User: A tryptophan sits in a loop of this target, a metal-binding protein, at the site my nanobody is modelled against. How do the two meet?

Target: MSKLPHIKKPCRDCPFRKDTLKGWLGEERMTEILAADSFVCHKKTYMQCAGHMLINDAANGFVRLAGRLGIELDLSGKEHVFESRDACIAHHKH

Starting nanobody: QVQLVESGGGVVQPGRSLRLSCAASGFTFSNYDVGWYRQAPGKQRELVARINSSGSTTNYADSVKGRFTISRDNSKNTMYLQMNSLKPEDTAVYYCAADMWYRPGMWYFYWGQGTQVTVSS

The predicted pose of the binder on its target:
């Protein structure tokens, strides 16, 4: 049972995945998404998005909360997510 | 429930024009950015054109600049794509889409069903 309301791996149509549609959201929208302190799953509204936590790491407020509480997030699928915010934004730009 | 319904596709000869429409319902259309995407057989879906909620800002793929024009009529909950000087390379299924950014950290993206555009002699 999860101790925090979050997804554990990036969903198939996650905008943070390296294999997502090139040029999908544009630079401005993707910048806004990445700048958000936390990000809910677009499929399960009350659950935090794994992709956002993986790409933002300590910049994600939910990751910081888990650390303060000593709770394991058990995230997987980091190999599917962009290695940096800039790479993710560049992919959505074009 | 959010619905996006494309229309206006068809078969035309190169150099001709088509106008696509996207009828939106189930959400406050004027609050959100919308766009046209296309997918040719065996290829990844790609952006064609994007227009912000007020209609003041547009963005186009390089391959369609100068030939295609995106517009919206918020009073009719409708987005349009005027496609001039059509080329065989424009052959694809065209999708309208809504970019629904409710607030920081809460975002959804919806696709229409698509309409076929075929440009051939």
């Amino acid at each position: 049972m999860s101790k925090l309301p979050h997804i554990k791996k990036p969903c198939r149509d996650c905008p943070f995945r390296k294999d997502t549609l090139k040029g999908w959201l544009g630079e401005e929208r993707m910048t806004e998404i990445l700048a958000a302190d936390s990000f809910v799953c677009h499929k399960k509204t009350y659950m935090q998005c794994a992709g956002h936590m993986l790409i933002n790491d300590a910049a994600n407020g939910f990751v910081r909360l888990a650390g303060r509480l000593g709770i394991e997030l058990d995230l997987s699928g980091k190999e599917h997510v962009f290695e940096s915010r800039d790479a993710c934004i560049a992919h959505h730009k074009h | 429930q959010v619905q996006l319904v494309e229309s206006g596709g068809g078969v035309v000869q190169p150099g001709r024009s088509l106008r696509l429409s996207c009828a939106a319902s189930g959400f406050t259309f004027s609050n959100y950015d919308v766009g046209w995407y296309r997918q040719a057989p065996g290829k990844q879906r790609e952006l064609v054109a994007r227009i912000n909620s007020s209609g003041s800002t547009t963005n186009y793929a390089d391959s369609v600049k100068g030939r295609f024009t995106i517009s919206r009529d918020n009073s009719k909950n409708t987005m349009y794509l005027q496609m001039n000087s059509l080329k065989p390379e424009d052959t694809a299924v065209y999708y309208c889409a809504a970019d629904m950014w409710y607030r920081p950290g809460m975002w959804y993206f919806y696709w229409g069903q698509g309409t076929q555009v075929t440009v051939s002699s």

Reply: That is target W24, on a loop with L21 and L25. The site also includes a helix bearing R29, E32 and I33, and a loop bearing F39, V40 and H42. The binder's framework covers the first loop, while CDR3 reaches all three parts. Numbering runs sequentially along each chain. All structures here come from a model, and the binding effects are computed from them rather than measured.

User: What does M106→Y do? This CDR3 methionine rests on target V40.

Reply: It is predicted to stabilize the complex greatly, and the mutant becomes the current lead. Tyrosine touches the same valine, perhaps covering it better with a broad, rigid ring.

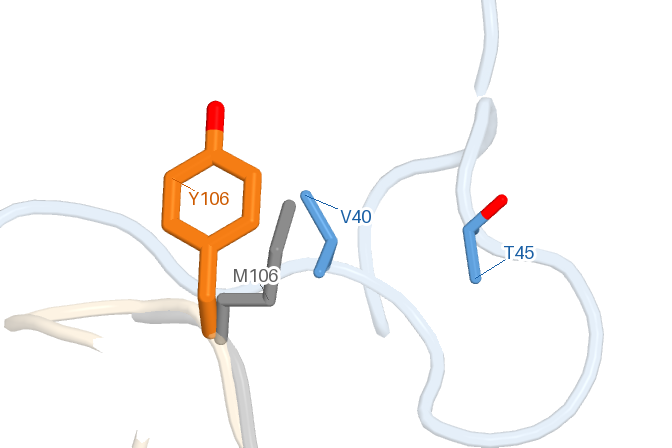
M106→Y near target V40 and T45, with the old side chain gray, the new one orange and target residues blue. In every panel, a dashed line is a polar contact in that particular model; a bond that most other predictions lack is treated as absent in the text.

User: And W101→D + Y108→G? In CDR3, W101 lies against target R29, E32, I33 and F39, and Y108 against H42.

Reply: The pair is predicted to destabilize the complex severely. No reliable pose emerges. Losing two aromatic rings probably removes much buried surface.

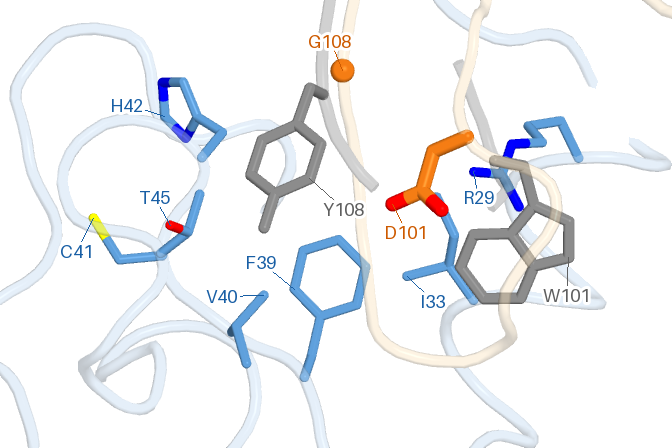
W101→D + Y108→G near target R29, I33, F39 and H42.

User: Binder G105, also in CDR3, shares a backbone hydrogen bond with target V40. What about G105→H?

Reply: This change is predicted to destabilize the complex. Histidine keeps that bond and adds hydrogen bonds to target S38, while binder R103 gains a salt bridge to E32. These gains leave the result unexplained.

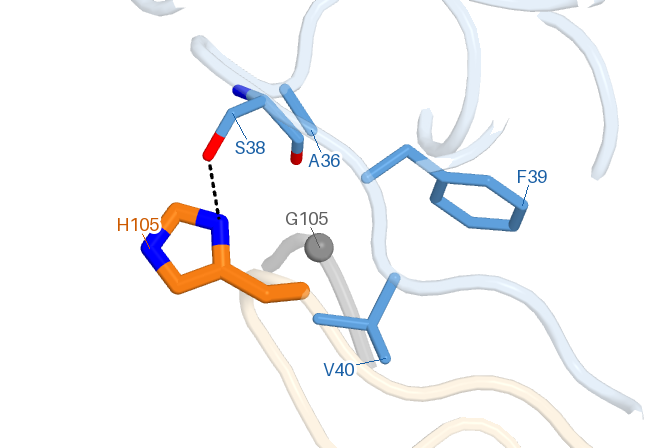
G105→H beside target S38, F39 and V40.

User: D33 in CDR1 forms a salt bridge with target R29. How does D33→W + G105→F fare?

Reply: Together they are predicted to destabilize the complex. W33 rests on target E28 and R29 without the bridge, and F105 only grazes V40. Binder R50 loses its hydrogen bonds, and Q44 leaves target L21. The lost polar bonds may matter, but neither change can be singled out.

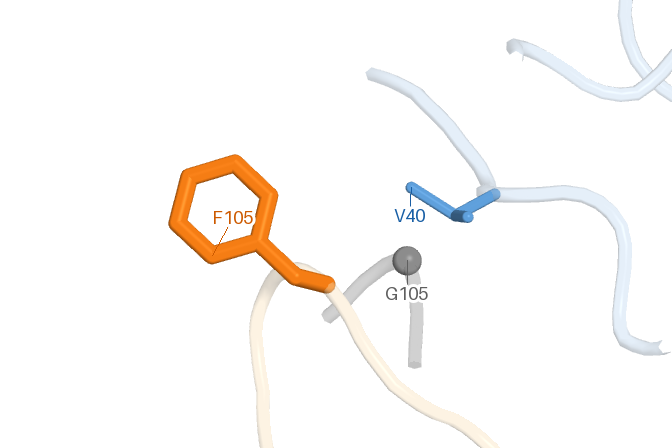
G105→F near target V40, with the old binder superimposed on the new pose.

User: What if W101→D comes alone, replacing the ring on the target helix?

Reply: Even alone, it is predicted to destabilize the complex sharply, with no dependable pose. Aspartate probably cannot cover target I33 and F39, and may repel E32.

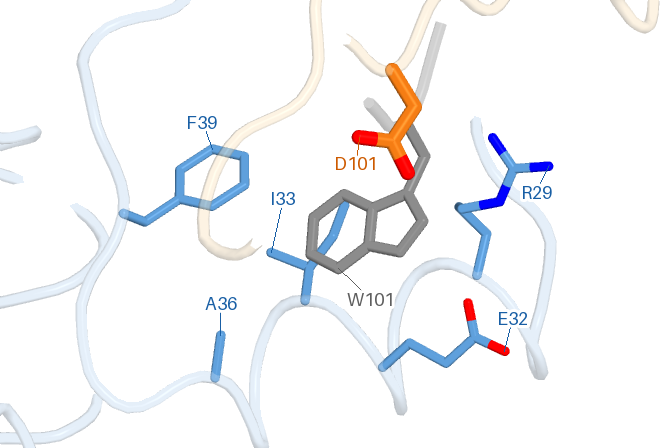
W101→D among target R29, E32, I33 and F39.

User: Consider Y108→T + F109→M. Y108 touches target H42, and its CDR3 neighbor F109 touches W24 and L25.

Reply: This mutant is predicted to destabilize the complex greatly and cannot be placed with confidence. Two rings go at once, so their shares are unclear.

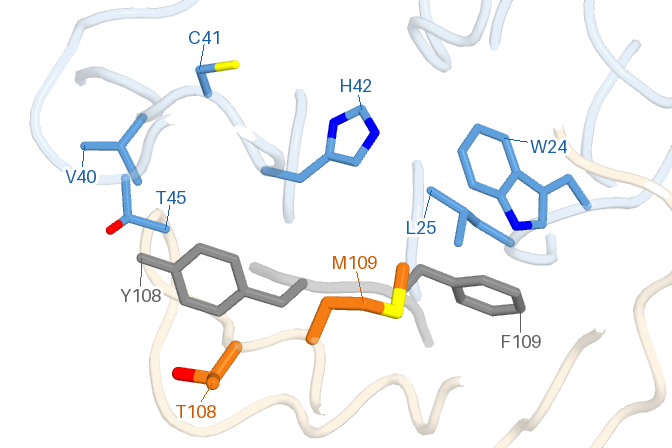
Y108→T + F109→M near target W24, L25 and H42.

User: W107 in CDR3 nestles among target P15, W24, L25, I33, F39 and H42. What follows from W107→L?

Reply: Leucine is predicted to destabilize the complex. It no longer reaches I33 or H42, and binder W101 loses I33 and F39. In the framework, L47 gains target G23 while Q44 loses L21. The larger tryptophan seems both to fill this hollow and to support W101.

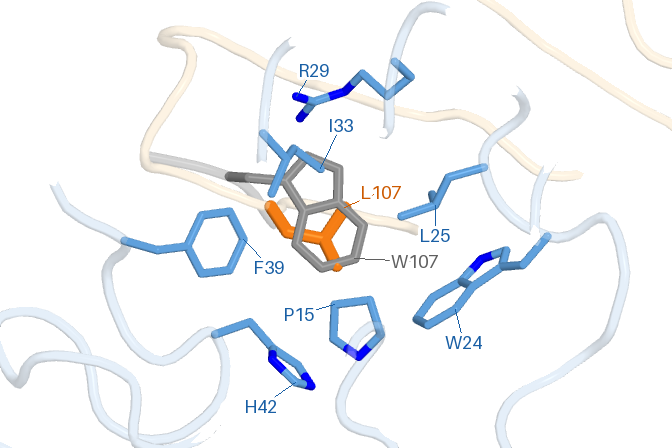
W107→L amid target P15, W24, L25, I33 and F39.

User: How about R50→P + Y106→F? R50 in CDR2 hydrogen-bonds to the backbone of target G23 and W24, and Y106 covers V40.

Reply: The combination is predicted to destabilize the complex heavily, leaving the pose uncertain. Proline cannot donate those bonds and may distort its strand, though losing the tyrosine hydroxyl could also contribute.

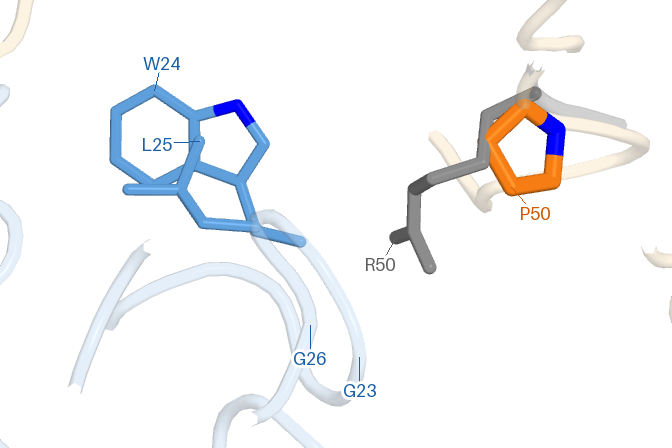
R50→P near target G23 and W24, with the mutant superimposed on the earlier design's pose.

User: And G105→Y + F109→W, at the contacts with target V40 and with W24 and L25?

Reply: These are predicted to destabilize the complex severely. No convincing arrangement appears, possibly because both changes add bulk.

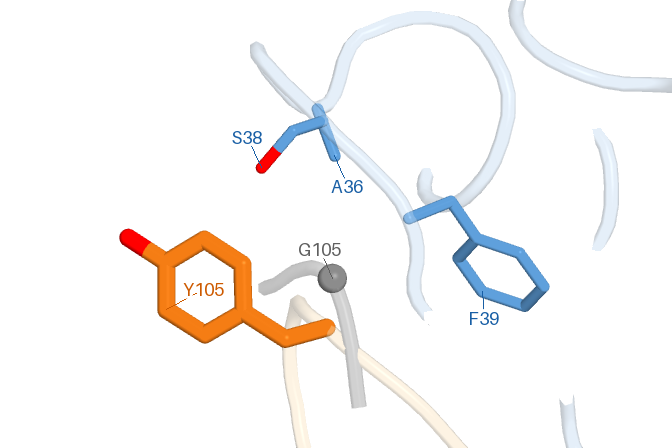
G105→Y beside target A36, S38 and F39.

User: W101→Q + F109→Y alters the rings on the target helix and the W24 loop. What happens?

Reply: It is predicted to destabilize the complex greatly, and its contacts cannot be assigned. Losing W101 is a plausible cause, given the aspartate mutant, but is not isolated here.

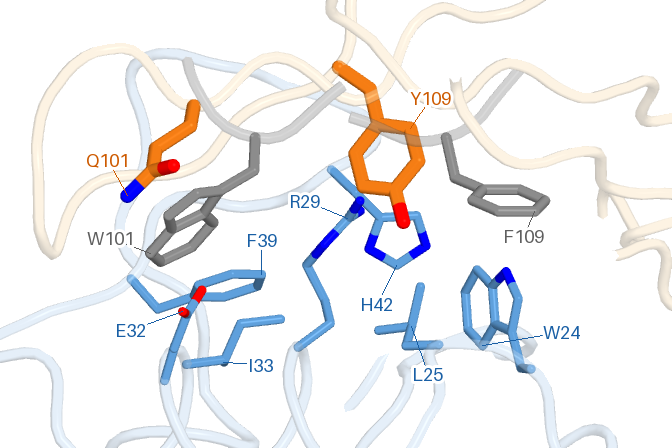
W101→Q + F109→Y near target W24, L25, R29 and I33.

User: What does F109→L do by itself against target W24 and L25?

Reply: That single change is predicted to destabilize the complex sharply, with no trustworthy pose. Leucine is hydrophobic too, so shape or reach probably matters in this lead.

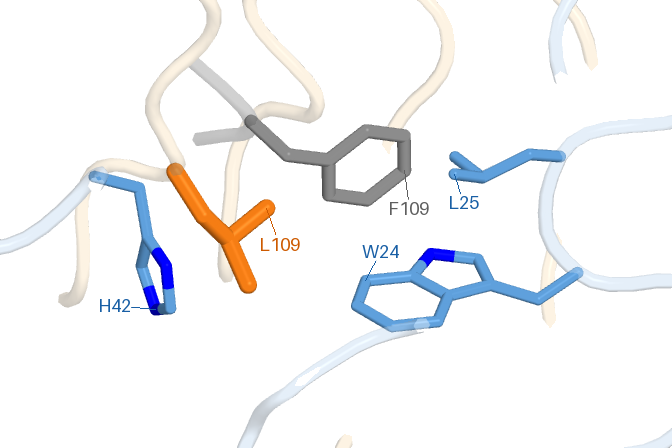
F109→L beside target W24, L25 and H42.

User: D99 in CDR3 touches target R29 and pairs with its charge. What about D99→E + W101→Y, both facing that helix?

Reply: Although chemically conservative, they are predicted to destabilize the complex severely. The pose is unresolved. A longer acid might misalign the salt bridge, and a smaller ring might cover less of the helix.

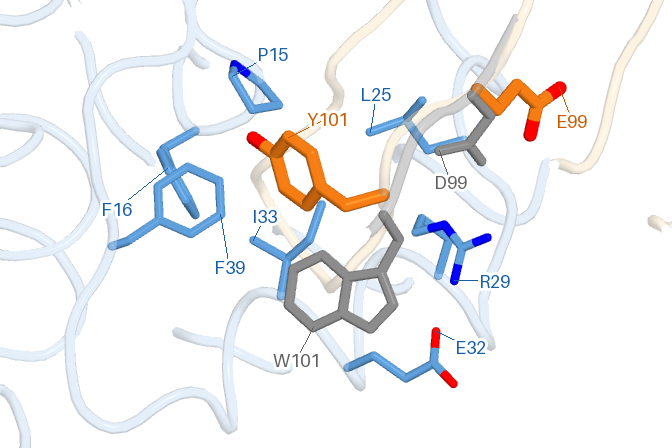
D99→E + W101→Y near target R29, I33 and F39, with the mutant superimposed on the earlier design's pose.

User: And G105→Y alone, where the backbone bonds to target V40?

Reply: Tyrosine there is predicted to destabilize the complex greatly, without any change at F109. No reliable pose results. This version of CDR3 may have trouble accommodating the ring.

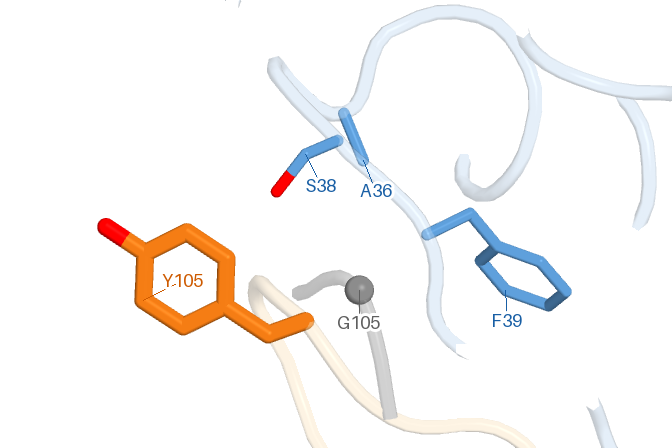
G105→Y near target A36, S38 and F39.

User: Both W107 and F109 touch target W24 and L25. How does W107→Y + F109→Y compare?

Reply: The two tyrosines are predicted to destabilize the complex heavily, and the binder finds no clear placement. Hydroxyl groups may suit this nonpolar patch poorly.

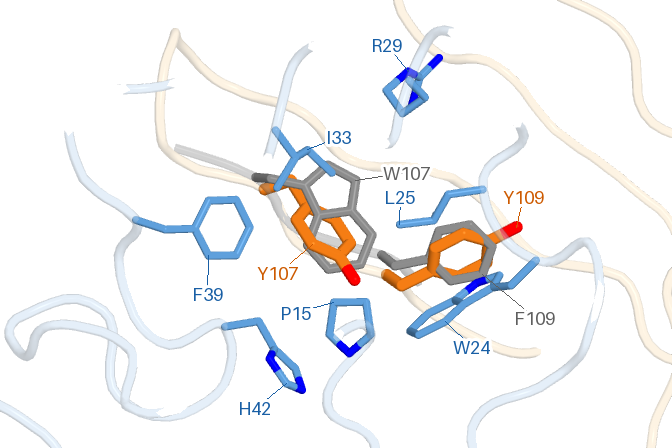
W107→Y + F109→Y among target P15, W24, L25 and F39.

User: Take D33→N + W107→Y, changing the salt bridge to target R29 and the ring in the hollow.

Reply: This pair is predicted to destabilize the complex greatly. N33 only brushes R29, while Y107 touches target L25, R29 and F39 but loses P15, W24, I33 and H42. An underfilled hollow would fit the leucine result, though N33 may contribute.

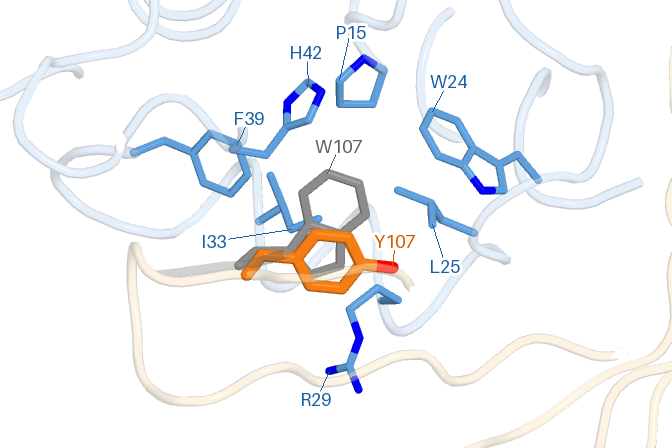
W107→Y amid target P15, W24, L25, R29 and F39.

User: What about D33→Q + M100→G? D33 pairs with target R29, while M100 in CDR3 has no consistent target contact.

Reply: The mutant is predicted to stabilize the complex and becomes the current lead, retaining Y106. Q33 trades the salt bridge for a hydrogen bond to the backbone of target L25, and G100 grazes R29. Binder R50 and D99 now touch L25, and L47 touches G23, while Q44 and Y108 lose target L21 and H42. Glutamine's reach and glycine's flexibility may let the binder settle around L25, but their effects cannot be separated.

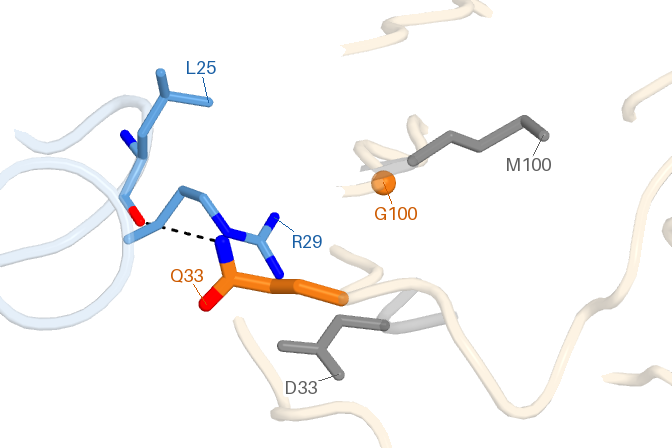
D33→Q + M100→G beside target L25 and R29.

User: On that lead, what does G105→F + Y106→R do? Both old residues meet target V40.

Reply: Jointly they are predicted to stabilize the complex, so both join the current lead. F105 keeps the backbone bond and also rests on V40. R106 still covers that valine and adds a hydrogen bond to the backbone of target T45. Rings at 105 fared poorly earlier, so this one may depend on R106 or the preceding changes, or arginine may supply the gain.

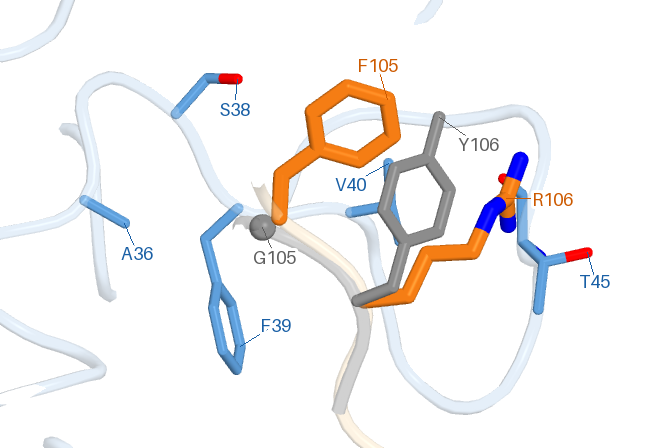
G105→F + Y106→R near target F39, V40 and T45.

User: And F109→M, replacing the ring against target W24 and L25?

Reply: It is predicted to leave stability about unchanged, and the current lead keeps F109. Methionine holds W24 but loses L25, while framework W111 gains a contact with W24, which may compensate.

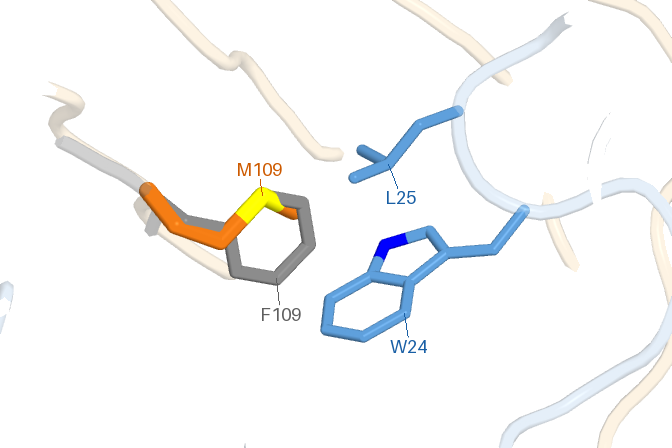
F109→M beside target W24 and L25.

User: Which design ranks highest overall?

Reply: The one carrying D33→Q + M100→G + G105→F + M106→R. Relative to the start, this set is predicted to stabilize the complex greatly, with a confidently modelled interface.

Its sequence: QVQLVESGGGVVQPGRSLRLSCAASGFTFSNYQVGWYRQAPGKQRELVARINSSGSTTNYADSVKGRFTISRDNSKNTMYLQMNSLKPEDTAVYYCAADGWYRPFRWYFYWGQGTQVTVSS

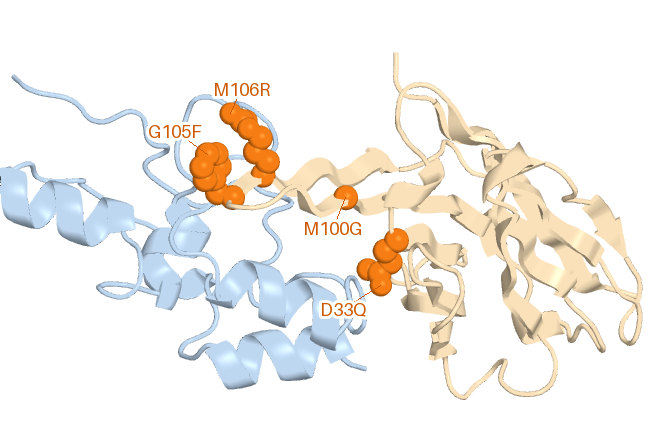
The final complex, with the target pale blue, the binder pale orange and side chains that differ from the start as orange spheres.

User: What does this target want from a binder?

Reply: The predictions favor two binder tryptophans: W101 against the target helix and F39, and W107 in the hollow around W24, L25 and F39. Position 109 suits phenylalanine, with methionine tolerated in the final design. Binder D99 keeps a salt bridge to target R29, and framework Y37, R45 and L47 cover the W24 loop, though those three were never varied.

Around that core, the predictions favor Q33 with G100 and F105 with R106, pairs that each add a hydrogen bond to the target backbone. They disfavor shrinking either tryptophan, and in the earlier lead they disfavor leucine at 109, histidine or tyrosine alone at 105, and the pair containing proline at 50.